# Mutating a nanobody against a CIAO1-like protein

The target is the putative cytosolic iron-sulfur protein assembly protein CIAO1-like protein of *Smittium culicis*.

Target sequence: MCKLTEIQVLTGHEGQVWKVRWNPAGDRLLSCSGDKSIRLWAPLNPSILKQIHSPPSRKDSGWTCLFNLDNAHKRAVRHVCFEPTSGQVFASASFDGTCAIWDQNYSKGS

Starting nanobody, numbered sequentially rather than by an antibody scheme: QVQLQESGGGLVQAGGSLRLSCAASGNILFRFAMGWYRQAPGKEREFVAAINPDGEPHYADSVKGRFTISRDNAKNTVYLQMNSLKPEDTAVYYCASLLYGYWGQGTQVTVSS

Here is the predicted structure of the unmutated complex.
Amino acid sequence: MCKLTEIQVLTGHEGQVWKVRWNPAGDRLLSCSGDKSIRLWAPLNPSILKQIHSPPSRKDSGWTCLFNLDNAHKRAVRHVCFEPTSGQVFASASFDGTCAIWDQNYSKGS
Amino acid sequence: QVQLQESGGGLVQAGGSLRLSCAASGNILFRFAMGWYRQAPGKEREFVAAINPDGEPHYADSVKGRFTISRDNAKNTVYLQMNSLKPEDTAVYYCASLLYGYWGQGTQVTVSS
């Protein structure tokens, strides 16, 4: 018997979602899209996923968008990947002919 | 550098309402999920509500239907409208960026029975 359950559909991208990638710790998801954006997703409270008195529903997973980098590139963003050790830095690649490196530390960006 | 400042707390009778505000410096709040957490004396800090960059709200079960999170991107401010307040809602309320867990000094909310 298959026990696959859809936990949640993550909505917000306004174009094809080309790639998703887990961070090294496995608690964040990065996505990129033909809408030229990059989004980071996470559960609001990871301990919520451990409170199982009844079967989990798709709406009870608690995943949300932590940030939306709209217009990250001038054209579709086709690939993203985390730096493989810390996951603090990630790279993106786009049909605009560029790769970009992004740092999640917002304090440097003011 | 983002600085978060909460306001709007106070003393209110059970069944009453309060509106908390969280003003941020900088023009980046619209790109981040923002939220409210609370901590009652002797208890761990707990999640109350969050709003993501698309304006989609999320709530703890204990506050659903009573609290409403919203944001005004022009004012770089996040709000928490708290209705039908109960003594159990008494706590210090913190505005936070969910990505970094960074939050301000907090604002006291006290609900008398």
């Amino acid at each position: 018997m298959c026990k696959l359950t859809e936990i949640q559909v993550l909505t917000g991208h306004e174009g094809q979602v080309w790639k998703v990638r887990w961070n090294p710790a496995g608690d964040r998801l990065l996505s990129c899209s033909g809408d030229k954006s990059i989004r980071l997703w996470a559960p609001l409270n990871p301990s919520i996923l451990k409170q199982i008195h009844s079967p989990p529903s798709r709406k009870d997973s608690g995943w949300t968008c932590l940030f939306n980098l709209d217009n990250a590139h001038k054209r579709a963003v086709r690939h993203v990947c985390f730096e493989p050790t810390s996951g603090q830095v990630f790279a993106s690649a786009s049909f605009d002919g560029t790769c970009a490196i992004w740092d999640q530390n917002y304090s440097k960006g003011s | 550098q983002v600085q978060l400042q909460e306001s709007g707390g106070g003393l209110v009778q059970a069944g009453g309402s309060l509106r908390l505000s969280c003003a941020a410096s900088g023009n980046i709040l619209f790109r981040f999920a923002m939220g409210w957490y609370r901590q009652a004396p002797g208890k761990e800090r707990e999640f109350v509500a969050a709003i993501n960059p698309d304006g989609e709200p999320h709530y703890a079960d204990s506050v659903k239907g009573r609290f409403t999170i919203s944001r005004d991107n022009a004012k770089n401010t996040v709000y928490l409208q708290m209705n039908s307040l109960k003594p159990e809602d008494t706590a210090v309320y913190y505005c936070a960026s969910l990505l970094y867990g960074y939050w301000g000094q907090g604002t006291q909310v006290t609900v008398s029975s």

All structures and changes in binding here are computed, not measured.

## CDR1 and CDR2

Problem: Binder R31 shares a backbone hydrogen bond with target N68 and a salt bridge with target D70. What does R31->L do?

Solution: Predicted affinity is essentially unchanged, and the starting design remains the incumbent. Leucine loses both interactions and only grazes target L66, F67 and N68. New framework contacts, including binder Y37 bonding to the target L44 backbone, may compensate.

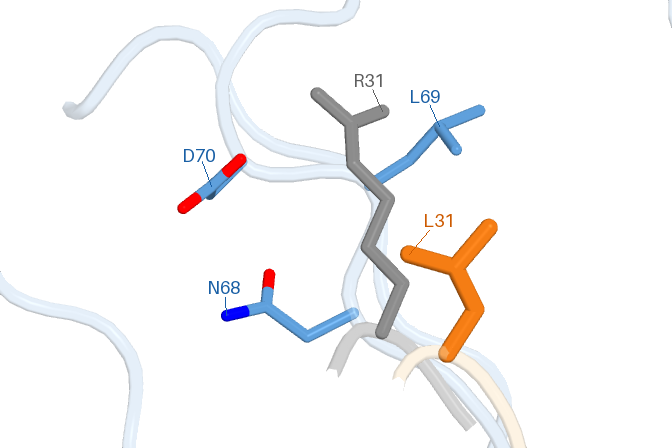
R31->L beside target N68, L69 and D70, with the old side chain gray, the new one orange and target residues blue. Only one of the repeated predictions is pictured each time, with dashes for its possible hydrogen bonds; the discussion ignores those that don't recur across predictions.

Problem: Binder D54 forms a salt bridge with target R39. How does D54->P fare?

Solution: It is predicted to impair binding severely and is dropped. The mutant cannot be placed reliably. Proline removes the charge and restricts the backbone, and either could be responsible.

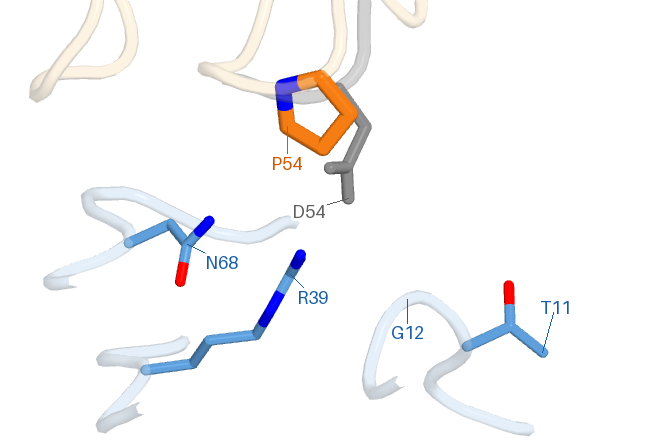
D54->P near target T11, G12, R39 and N68.

Problem: Binder F32 rests against target F67. What follows from F32->Y?

Solution: The mutation is expected to enhance affinity, and this mutant becomes the incumbent. Tyrosine keeps the aromatic contact, while binder P53 gains target L66 and binder L98 gains target I48. The hydroxyl has no evident partner, so the benefit may come from subtly different seating.

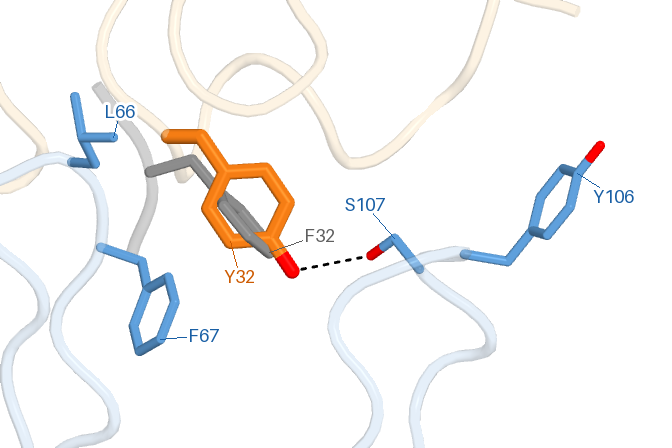
F32->Y with target L66, F67, Y106 and S107.

Problem: With Y32 in place, what happens when D54->P replaces the binder's partner for target R39?

Solution: A large loss of affinity is again predicted, with no dependable binding mode, and D54 stays. The gain in CDR1 apparently cannot offset this change in CDR2.

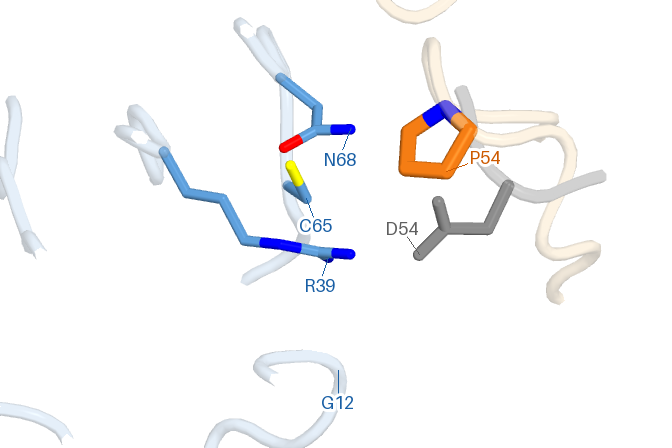
D54->P near target G12, R39, C65 and N68.

## The start of CDR1

Problem: Binder I28 has no lasting contact with the target. Does I28->W matter?

Solution: It is predicted to stabilize the complex and is carried forward. Tryptophan makes no lasting contact either, but binder Y37 now hydrogen-bonds to the target L49 backbone, and the binder S97 backbone bonds to target Q51. Binder F47 trades target L44 for L49. The effect seems indirect, perhaps through the shape of CDR1.

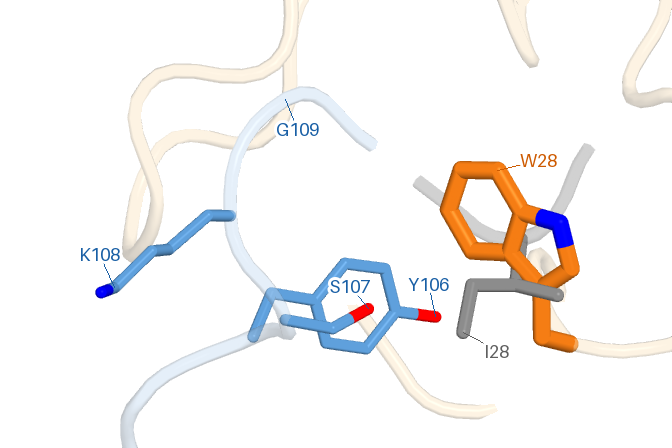
I28->W with target Y106, S107, K108 and G109.

Problem: Neighboring binder N27 also lacks a steady target partner. What about N27->L?

Solution: This mutation is expected to reduce affinity, so the incumbent stands. Leucine finds no partner, and the nanobody shifts, losing its hydrogen bonds to target L49 and Q51. Asparagine may support the loop's conformation.

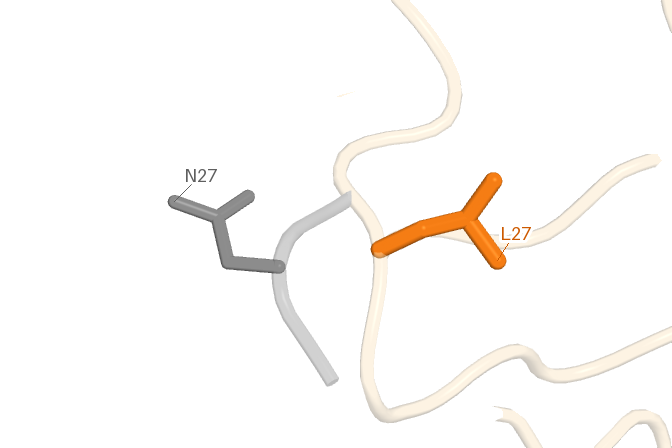
N27->L, with the old binder overlaid on the new pose and no target residue near enough to draw.

## CDR3 and CDR1 around target L66 and F67

Problem: Binder L98 lies against target L66, and binder G101 skims target Q51. What does L98->Y/G101->R do?

Solution: The pair is predicted to destabilize the complex and is set aside. Y98 retains target L66 and reaches target L44, bonding to its backbone, while R101 has no steady partner. The pose moves and the hydrogen bonds to target L49 and Q51 disappear. Added bulk at either position could be the cause.

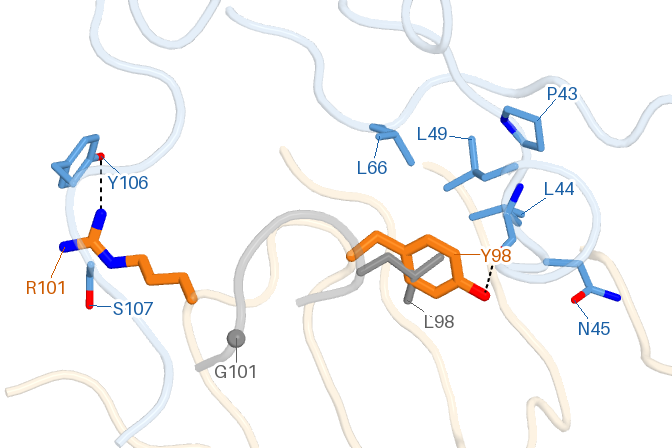
L98->Y/G101->R amid target L44, L49, L66, Y106 and S107.

Problem: Binder Y32 contacts target F67. How does Y32->N compare?

Solution: Asparagine is predicted to impair binding, so Y32 stays. N32 only brushes target L66 and F67, and the displaced nanobody loses R31's backbone bond to target N68. Since both phenylalanine and tyrosine engage target F67, an aromatic ring probably suits this spot.

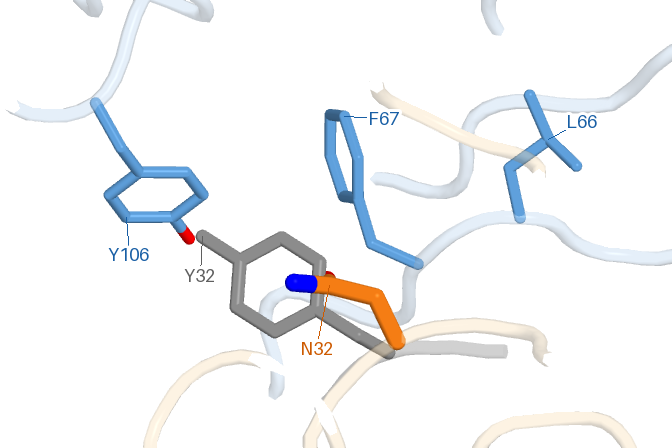
Y32->N beside target L66, F67 and Y106.

Problem: Binder Y32 touches target F67, and binder L99 touches target L40 and F67. What results from Y32->N/L99->A?

Solution: The double mutant is expected to reduce affinity and is discarded. In a shifted pose, N32 hardly reaches the target, while A99 contacts target L66 and bonds through its backbone to target R28. Y32->N is unfavorable alone, so this says little about alanine.

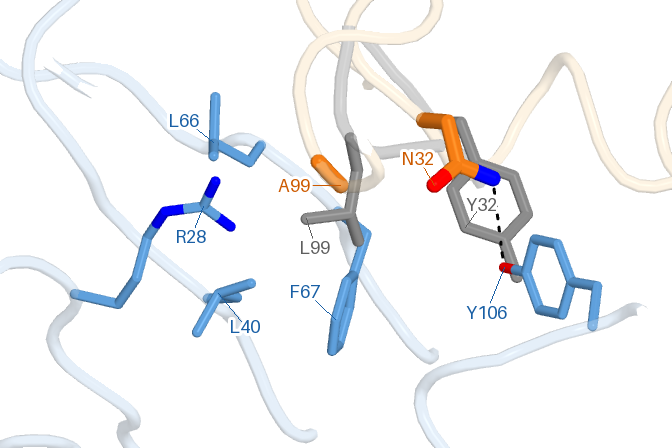
Y32->N/L99->A with target R28, L40, L66 and F67.

Problem: Binder R31 engages target N68, L69 and D70. Binder Y100 hydrogen-bonds to target Q51 and Q104 and lies against target Q104 and N105. What does R31->K/Y100->N do?

Solution: Together they are predicted to destabilize the complex, and neither is kept. K31 holds target N68 and L69 but loses the salt bridge, despite its positive charge. N100 exchanges tyrosine's contacts for target S107. Either loss might contribute.

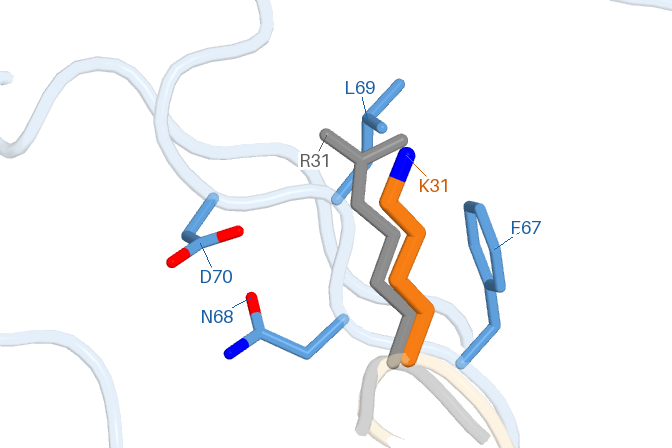
R31->K beside target F67, N68, L69 and D70.

## CDR2 against the target strand

Problem: Binder P53 nestles against target C65, F67 and N68. What is the effect of P53->D?

Solution: It is predicted to impair binding greatly, leaving the incumbent in place. No reliable pose emerges. A charge may sit poorly on this partly nonpolar patch, and proline's backbone constraint is also gone.

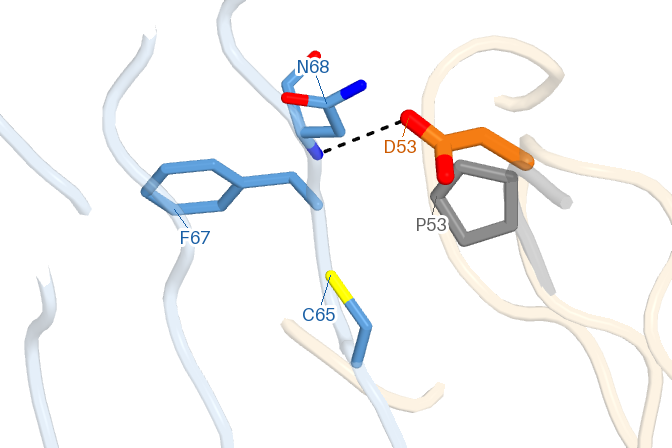
P53->D facing target C65, F67 and N68.

Problem: P53->L offers the same target residues a nonpolar side chain. How does it fare?

Solution: Leucine is expected to reduce affinity sharply and is rejected, again without a credible pose. Charge therefore cannot be the whole explanation; proline's compact shape or rigidity probably matters.

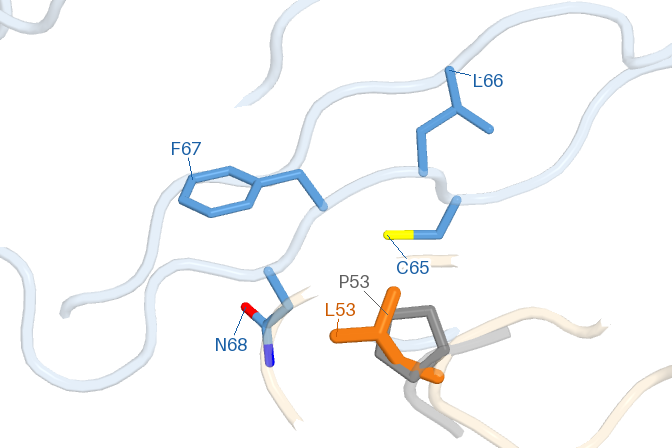
P53->L facing target C65, L66, F67 and N68.

## Across the binding loops

Problem: Binder L99 contacts target L40 and F67, and binder Y100 contacts target Q51, Q104 and N105. What does L99->A/Y100->T do?

Solution: This mutant is predicted to improve binding and becomes the incumbent. A99 rests on target L66, while T100 only skims target Q104 through S107. Binder Y37 gains side-chain contact with target L49, and binder Y102 with target N105. A slimmer CDR3 may let its neighbors settle, though neither mutation can be credited alone.

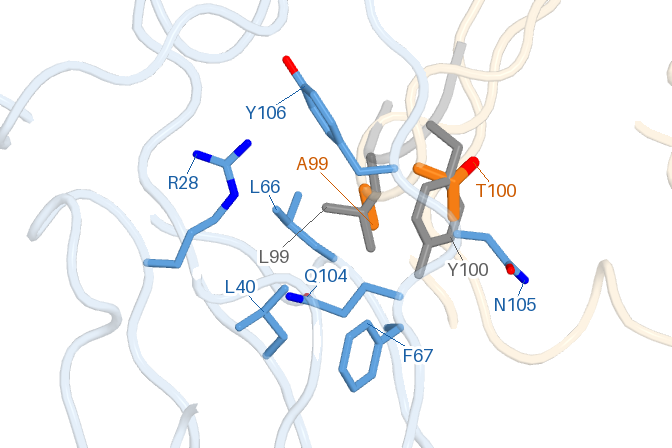
L99->A/Y100->T among target L40, L66, F67, Q104, N105 and Y106.

Problem: Binder N27 still has no steady target contact. How does N27->L behave in the new incumbent?

Solution: It is predicted to destabilize the complex greatly and is not kept. The pose changes, separating binder Y37 from target L49 and binder R31 from target L69. Leucine gains no contact, again suggesting an indirect role for asparagine.

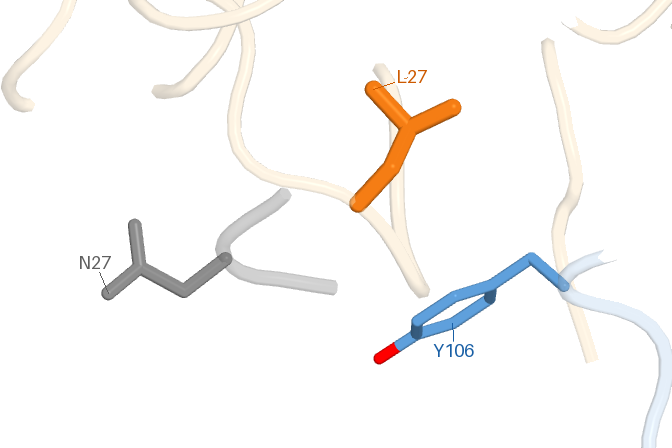
N27->L near target Y106, with the old binder overlaid on the new pose.

Problem: Binder E56 grazes target T64. What comes of the charge reversal E56->K?

Solution: It is expected to reduce affinity, so E56 remains. Lysine finds no steady partner, and the nanobody moves, losing its hydrogen bonds to target L49 and Q51. The local contacts do not explain why.

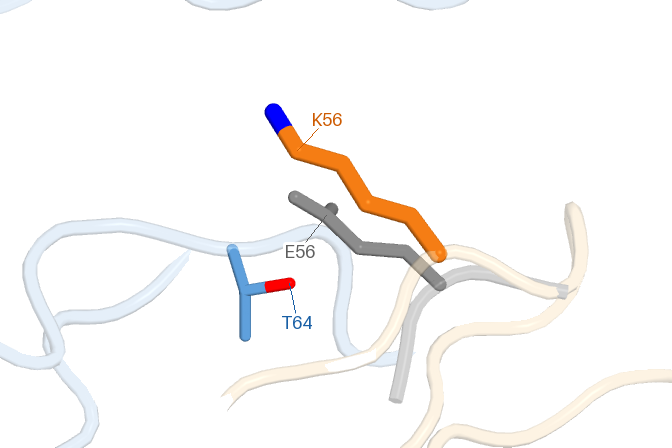
E56->K near target T64.

Problem: Binder Y32 still meets target F67. What does Y32->N do alongside A99 and T100?

Solution: Once more it is predicted to impair binding, and tyrosine is retained. N32 makes only glancing contact, and the shifted pose loses the bonds to target L49 and Q51. The preference for a ring appears to persist with the slimmer CDR3.

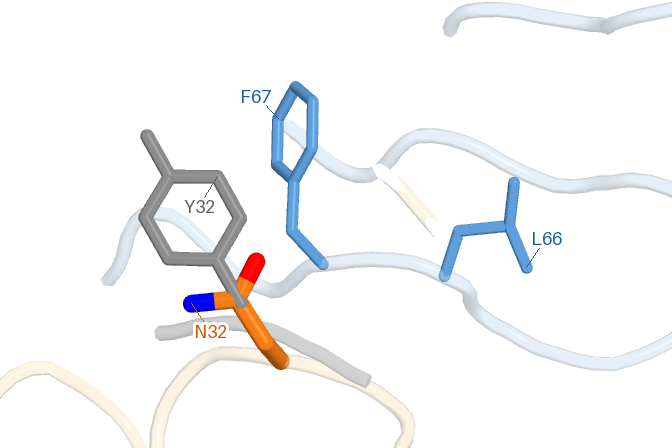
Y32->N beside target L66 and F67.

Problem: Binder P53 sits against target C65, F67 and N68. What about the small polar replacement P53->T?

Solution: Threonine is expected to reduce affinity greatly, and P53 stays. All these contacts survive, although binder H58 loses its hydrogen bond to target T64. With aspartate and leucine also disfavored, proline's control of the backbone is a plausible common explanation.

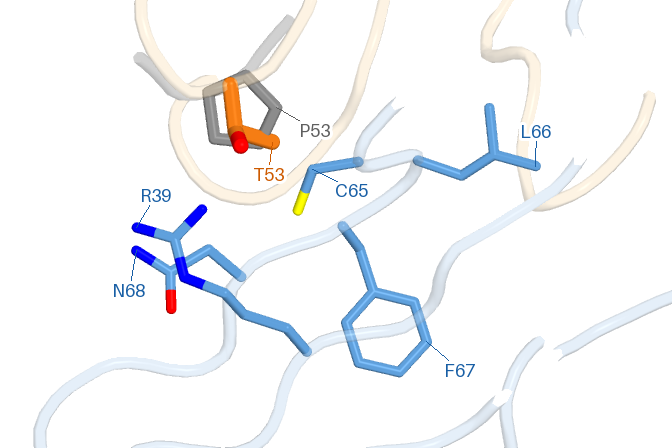
P53->T with target R39, C65, L66, F67 and N68.

Problem: Binder Y102 lies against target N105 and S107. What does Y102->D bring?

Solution: The mutation is predicted to destabilize the complex, and the incumbent holds. Aspartate forms a salt bridge with target K108, but the nanobody shifts and loses its bonds to target L49 and Q51. An exposed ion pair probably cannot replace these and the ring's packing.

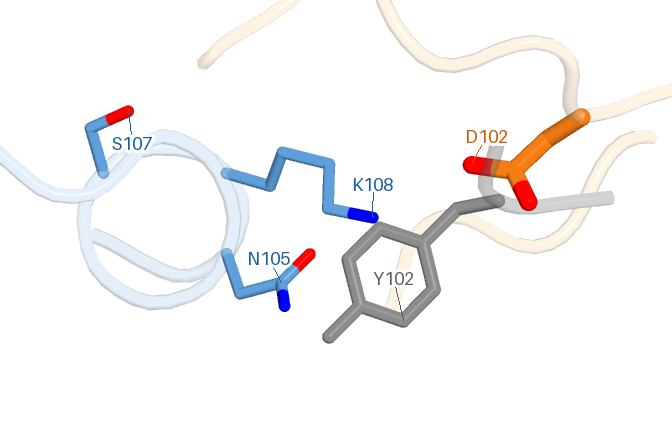
Y102->D with target N105, S107 and K108.

## What the target wants

The best design carries I28->W/F32->Y/L99->A/Y100->T. It is predicted to improve binding greatly over the start, with moderate confidence in the modelled interface.

Its sequence: QVQLQESGGGLVQAGGSLRLSCAASGNWLFRYAMGWYRQAPGKEREFVAAINPDGEPHYADSVKGRFTISRDNAKNTVYLQMNSLKPEDTAVYYCASLATGYWGQGTQVTVSS

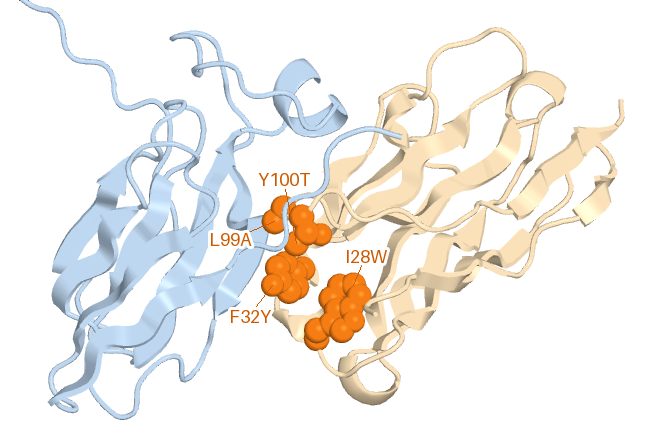
The final complex, with the target pale blue, the binder pale orange and side chains that differ from the start as orange spheres.

The predictions favor a binder that follows the target strand from T64 to L69. Binder R31 and A33 make backbone hydrogen bonds to it, an aromatic residue at 32, preferably tyrosine, meets target F67, and nonpolar L98 and A99 cover target L66. In CDR2 they favor proline at 53 and retain D54 opposite target R39, with binder N52 and H58 bonding to target T64.

A second patch joins binder Y37 and F47 to target L49, binder E44 to target K50, and binder S97 and W103 to target Q51. Shifted poses that lose the Y37 hydrogen bond consistently fare worse. Also favored are W28, the small A99/T100 pair, and tyrosine at 102 against target N105 and S107.

The predictions argue against replacing binder P53, and against proline at 54, asparagine at 32, leucine at 27, lysine at 56, aspartate at 102, and the pairs L98->Y/G101->R and R31->K/Y100->N.